The target is a homolog of the co-chaperone HscB from an Oceanospirillaceae bacterium. The site is a mostly helical surface bordered by a loop, where a hydrophobic patch lies beside a group of charged side chains.

Target sequence: MQETRQVDLTKDYFSNLGLPCGYQIDLAALADSHRQLQQAHHPDRFAASGEAEQRQAVQTASYLNQAYGVLRSPLKRAIYLLELQGMEPLAPTNTSMPMDFLLQQMQLRERMEELPAAADVEAEIEQLADELLAMHKQLQTDFAAAYEASQLPAAEVVVRKLQFIEKLQQECNDLEGRLLD

The starting design, a 69-residue minibinder: GAEERAALDAELDALLQHLFNVSMEPGAMDEAAAASGLDTQEHDDRRRIEEERIDREIRRQLRGVMRRL

The binder's first helix lies across the target's Met97, Met99, Leu102, Met106 and Phe164, while its second reaches Met106, Arg109, Glu110 and Glu113. Throughout, residues numbered above 69 are the target's and the rest are the binder's. Every structure and binding effect here is computed, not measured. Each mutant is built from, and compared with, the best design so far, called the reference.

The first replacement is Met66 to Thr, on the second helix, where the methionine rests against the target's Met106. The mutant is predicted to underperform the reference. It cannot be placed reliably on the target, but a short, polar threonine probably covers Met106 less well.

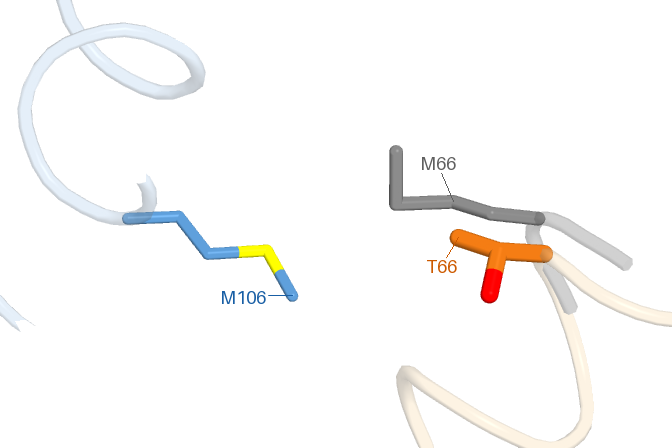
Met66 to Thr beside the target's Met106, with the old side chain in gray, the new one in orange and target residues in blue. In every panel, a dashed line is a polar contact in that particular model; a bond that most other predictions lack is treated as absent in the text.

On the first helix, Met24 lies against the target's Gln163 and Phe164. Once Met24 to Trp is made, the binder is expected to grip more loosely than the reference. The model settles on no dependable arrangement; a rigid indole may be too bulky for a spot that accepts flexible methionine.

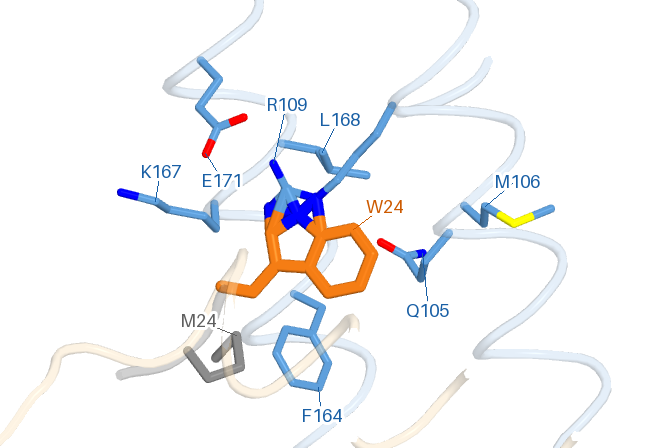
Met24 to Trp, with the target's Phe164, Lys167 and Leu168.

Arg63 to Met changes a second-helix residue that forms a salt bridge with the target's Glu110. Introducing it lowers the predicted affinity. The new contacts are uncertain, but methionine cannot pair with a carboxylate, which is the likely cost.

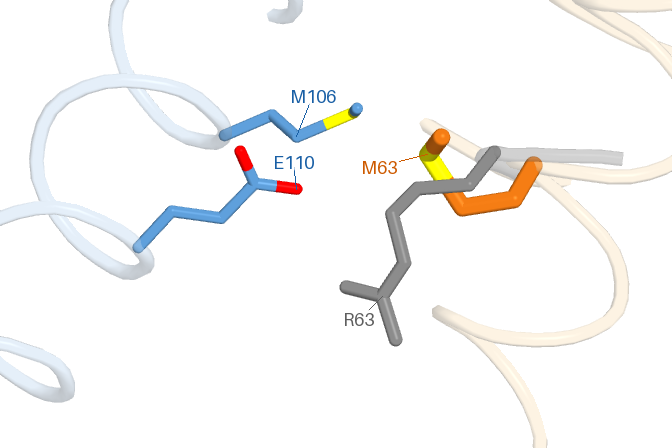
Arg63 to Met near the target's Met106 and Glu110.

Met29 to His alters a first-helix position with no lasting contact with the target. This mutant matches the reference in the prediction. Histidine finds no steady partner either, which presumably explains the tie, and the starting design remains the reference.

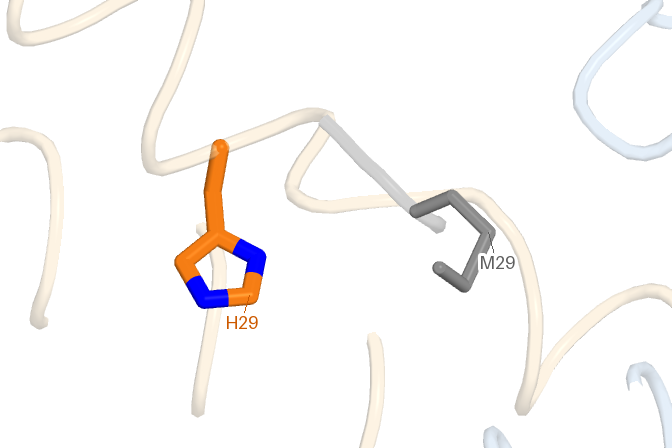
Met29 to His, with the old binder overlaid on the new pose and no target residue close enough to draw.

Asp13, on the first helix, sits against the target's Met99. With Asp13 to Tyr, the binder is predicted to hold the target more tightly, and this becomes the reference. Tyrosine contacts Met99 and Leu102 and hydrogen-bonds to the backbone of Met97. An aromatic ring with a polar tip plausibly suits this greasy loop edge better than a carboxylate. Elsewhere, the binder's Leu19 meets Arg109, and its Arg59 loses a salt bridge to Glu110.

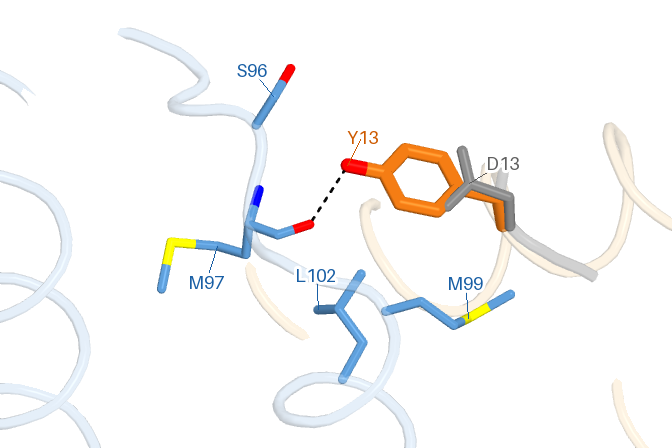
Asp13 to Tyr among the target's Met97, Met99 and Leu102.

Glu25 to Gly removes a first-helix side chain that only grazes the target's Asn94. The computed affinity stays about the same, and the replacement is not kept. Glycine makes no persistent contact, so the glutamate probably contributes little.

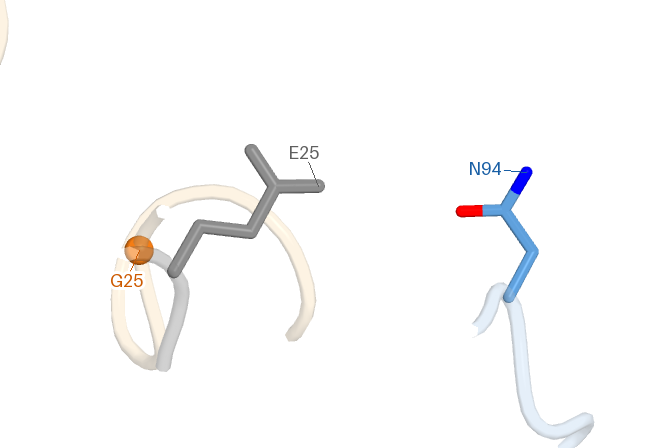
Glu25 to Gly beside the target's Asn94.

Phe20 to Tyr adds a hydroxyl to a first-helix ring surrounded by the target's Met97, Phe101, Leu102, Gln105, Arg160 and Phe164; the residue also makes a backbone hydrogen bond to Gln105. The mutant is predicted to fall far below the reference. No trustworthy complex emerges, but this largely hydrophobic pocket may offer the hydroxyl neither room nor a partner.

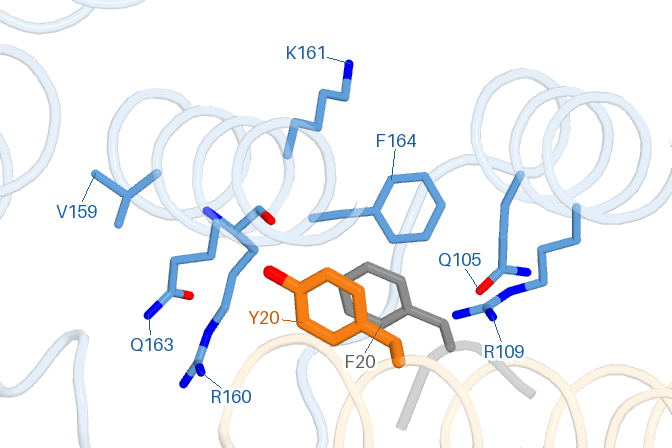
Phe20 to Tyr, overlaid on the earlier pose, with the target's Gln105, Arg160 and Phe164.

On the second helix, Arg59 currently forms a salt bridge with the target's Glu113. Once Arg59 to Met is made, the modelled grip tightens, and the mutant becomes the reference. Methionine lies along Met106, Arg109 and Glu110, while the binder's Arg63 picks up Glu113. The gain may come from new packing at Met106, with a neighbour taking over the charge pairing.

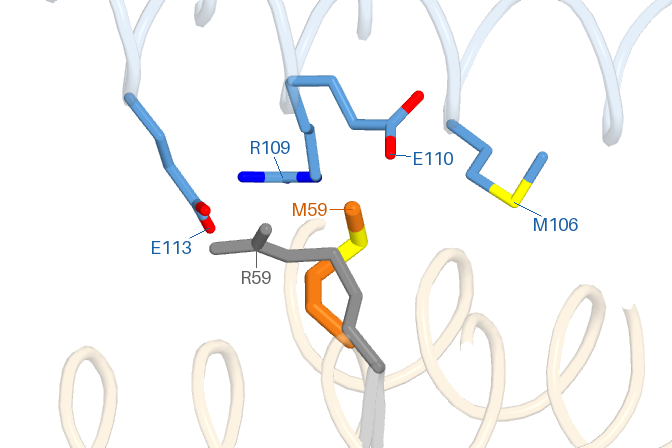
Arg59 to Met with the target's Met106, Arg109, Glu110 and Glu113.

Arg63 to Met now recurs, in a background where the arginine pairs with both Glu110 and Glu113 of the target. Introducing it sharply lowers the predicted affinity. There is no reliable structure to inspect, but the penalty may be larger than before because Arg59 is no longer there to answer these acids.

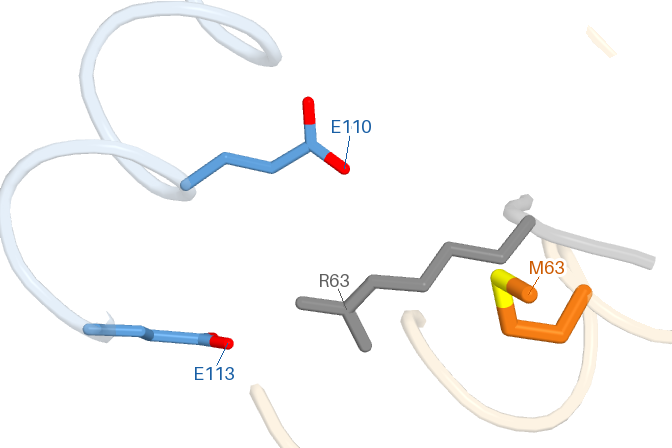
Arg63 to Met, overlaid on the earlier pose, with the target's Glu110 and Glu113.

Tyr13 to Asn exchanges the residue that contacts the target's Met99, Leu102 and Met97 backbone for a small amide. This binder is computed to underperform the reference by a wide margin. Its placement is unresolved, though asparagine, like the original aspartate, seems too short and polar to cover this surface.

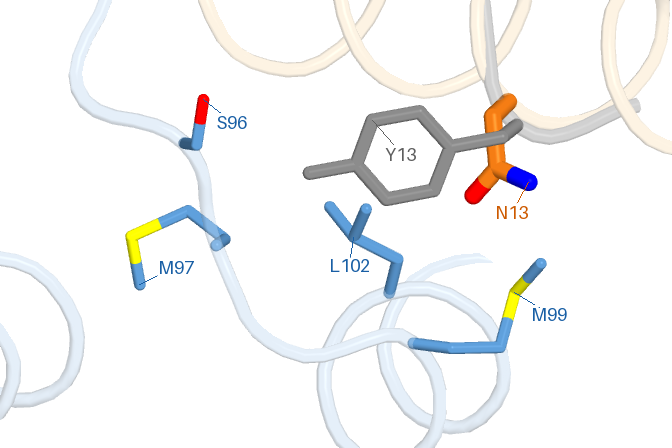
Tyr13 to Asn, overlaid on the earlier pose, with the target's Met97, Met99 and Leu102.

Pro26, in the first helix, has no stable contact with the target. After Pro26 to Phe, the binder is expected to grip far more tightly, and it becomes the reference. The ring merely brushes Lys167, too little to explain the gain. However, the binder's Ser23 now meets Phe164, Asp30 pairs with Lys167, and Glu51 pairs with Arg109, while Met59 leaves Arg109 and Arg63 leaves Glu110. Removing proline may let the helix settle differently against the target.

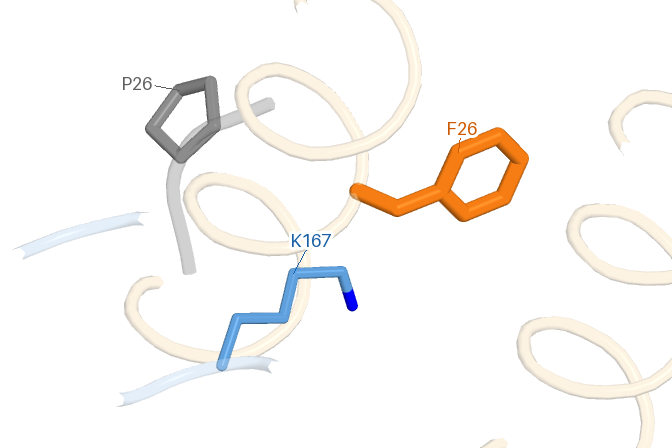
Pro26 to Phe near the target's Lys167, with the old binder overlaid on the new pose.

Met59 to Arg returns the original residue to a position now touching the target's Met106 and Glu110. It leaves the predicted affinity about level, so the reference keeps methionine. Arginine here lies against Met106, Arg109 and Glu110 and forms salt bridges with Glu110 and Glu113, while the binder's Arg56 replaces Arg63 at Glu113. Perhaps either side chain serves, provided it reaches Met106, as the earlier arginine did not.

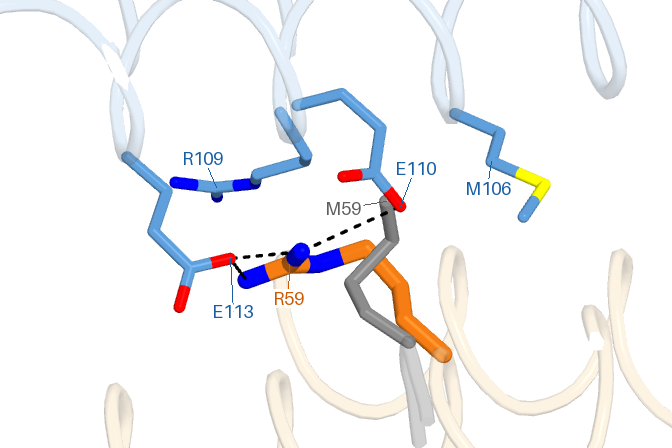
Met59 to Arg with the target's Met106, Arg109, Glu110 and Glu113.

Phe20 to Arg replaces the ring held among the target's Met97, Phe101, Leu102, Arg160 and Phe164. The mutant is predicted to trail the reference badly. Arginine retains contact only with Arg160, bringing like charges together. The binder shifts, and its Leu16, Gln17 and Ser23 lose their contacts with Met99, Met97 and Phe164, respectively. Lost hydrophobic packing and repulsion probably both contribute.

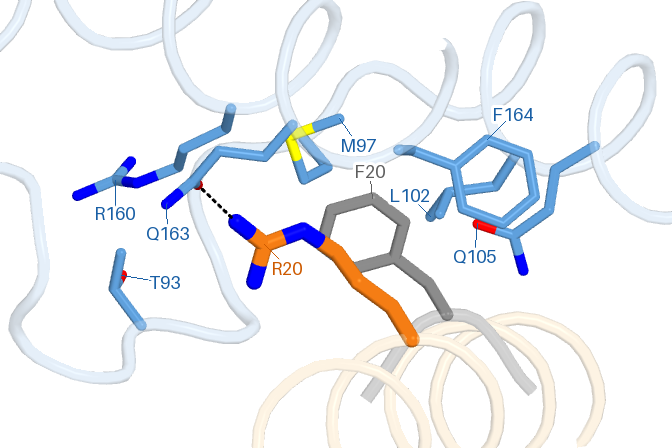
Phe20 to Arg with the target's Met97, Leu102, Arg160 and Phe164.

His43, on the second helix, makes no sustained contact with the target. Once His43 to Asp is made, the binder is modelled to hold on about as tightly as the reference, which stays unchanged. Aspartate also has no regular partner, so the position seems to lie outside the interface.

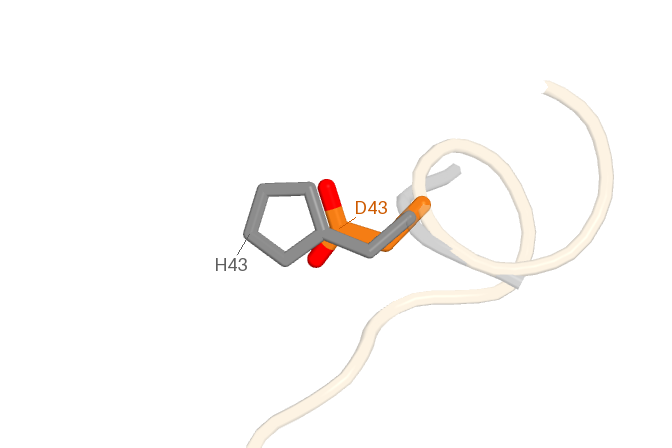
His43 to Asp, with no target residue near enough to draw.

Phe20 to Lys puts a flexible, charged chain in place of the ring nestled between the target's Met97, Phe101, Leu102, Arg160 and Phe164. Introducing it greatly reduces the computed affinity. No convincing binding mode is found, but together with tyrosine and arginine, it suggests that the pocket wants a wholly nonpolar occupant.

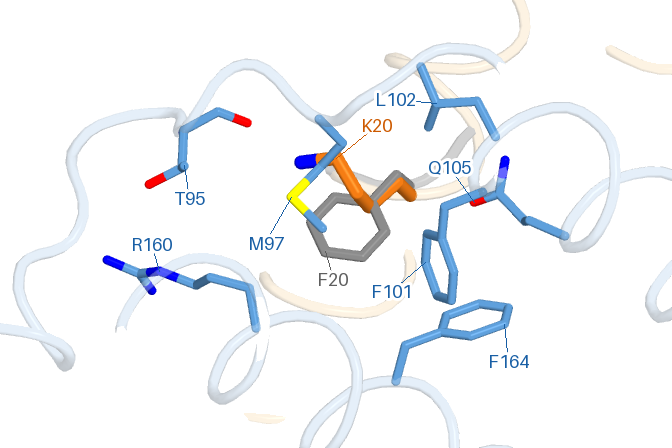
Phe20 to Lys, overlaid on the earlier pose, with the target's Phe101, Leu102, Arg160 and Phe164.

The next mutant combines Leu16 to Met, Leu19 to Phe, Arg56 to Lys and Arg63 to Lys. In the reference, Leu16 contacts the target's Met99, Leu102, Leu103 and Met106, Leu19 contacts Gln105, Arg56 skims Glu113, and Arg63 pairs with Glu113. The combination is predicted to perform far below the reference. Met16 keeps the leucine's contacts except Met106, Phe19 moves to Arg109, Lys56 has no steady partner, and Lys63 pairs with Glu110. The binder's Asp30 also loses Lys167. Poorer coverage of Met106 may matter, but no single replacement can be blamed.

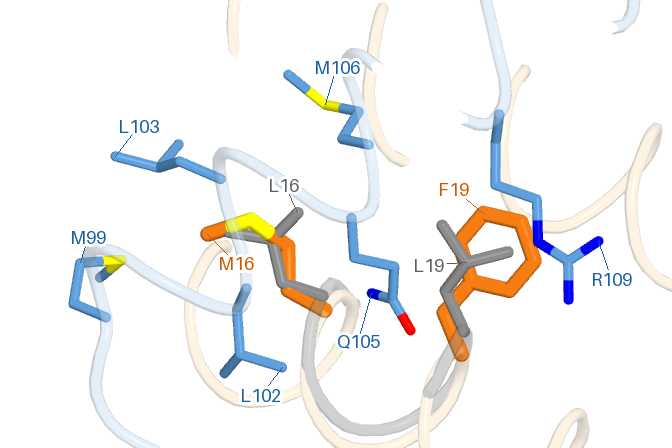
Leu16 to Met and Leu19 to Phe, with the target's Met99, Leu102, Met106 and Arg109.

Another mutant combines Asp44 to Lys, Asp55 to Ser, Met59 to Arg and Leu62 to Ala, all on the second helix. Beforehand, Asp44 has no steady contact, Asp55 pairs with the target's Arg109, Met59 touches Met106 and Glu110, and Leu62 touches Met106. With these replacements, the binder is expected to grip more tightly, and it becomes the reference. Lys44 remains unengaged, Ser55 and Ala62 only graze Arg109 and Met106, and Arg59 lies against both while pairing with Glu113. The binder's Leu19 gains Met106, Arg56 pairs with Glu113, and Arg63 switches from Glu113 to Glu110. A more positive helix may suit these glutamates, though the individual effects cannot be separated.

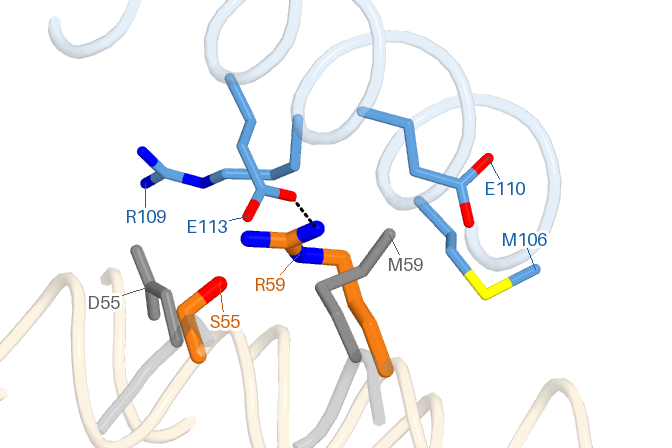
Met59 to Arg and Asp55 to Ser, with the target's Met106, Arg109, Glu110 and Glu113.

This mutant is the best of the series, with a confidently modelled interface and far better predicted binding than the start. It carries Tyr13, Phe26, Lys44, Ser55 and Ala62, with position 59 back at arginine.

Final sequence: GAEERAALDAELYALLQHLFNVSMEFGAMDEAAAASGLDTQEHKDRRRIEEERISREIRRQARGVMRRL

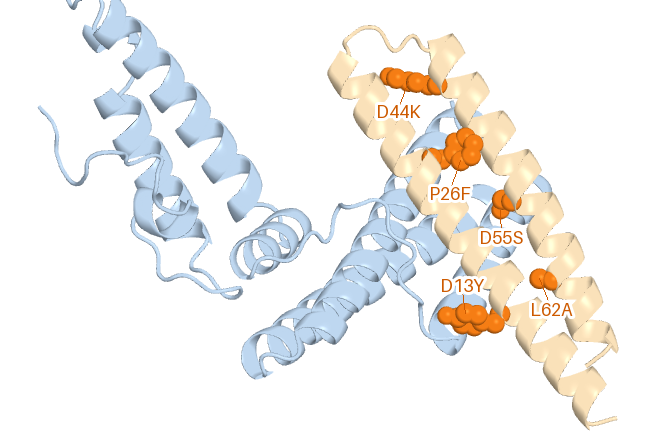
The whole final complex, with the target in pale blue, the binder in pale orange and side chains that differ from the start as orange spheres.

Against this target, the predictions favor a first helix that fills the hydrophobic patch: Phe20 in the pocket lined by Phe101, Leu102 and Phe164, Leu16 across Met99 and Met106, and a flexible Met24 at Phe164. They prefer tyrosine at binder position 13, where it can both pack and hydrogen-bond to the target's loop, and phenylalanine over proline at 26, possibly for an indirect reason.

On the second helix, they favor Met66 against the target's Met106, Arg63 facing Glu110 and Glu113, and a long side chain at 59 that reaches Met106. Binder positions 25, 29 and 43 tolerate the replacements tried. The changes they argue against are a hydroxyl or positive charge at 20, a short polar residue at 13 or 66, tryptophan at 24, and loss of the positive charge at 63.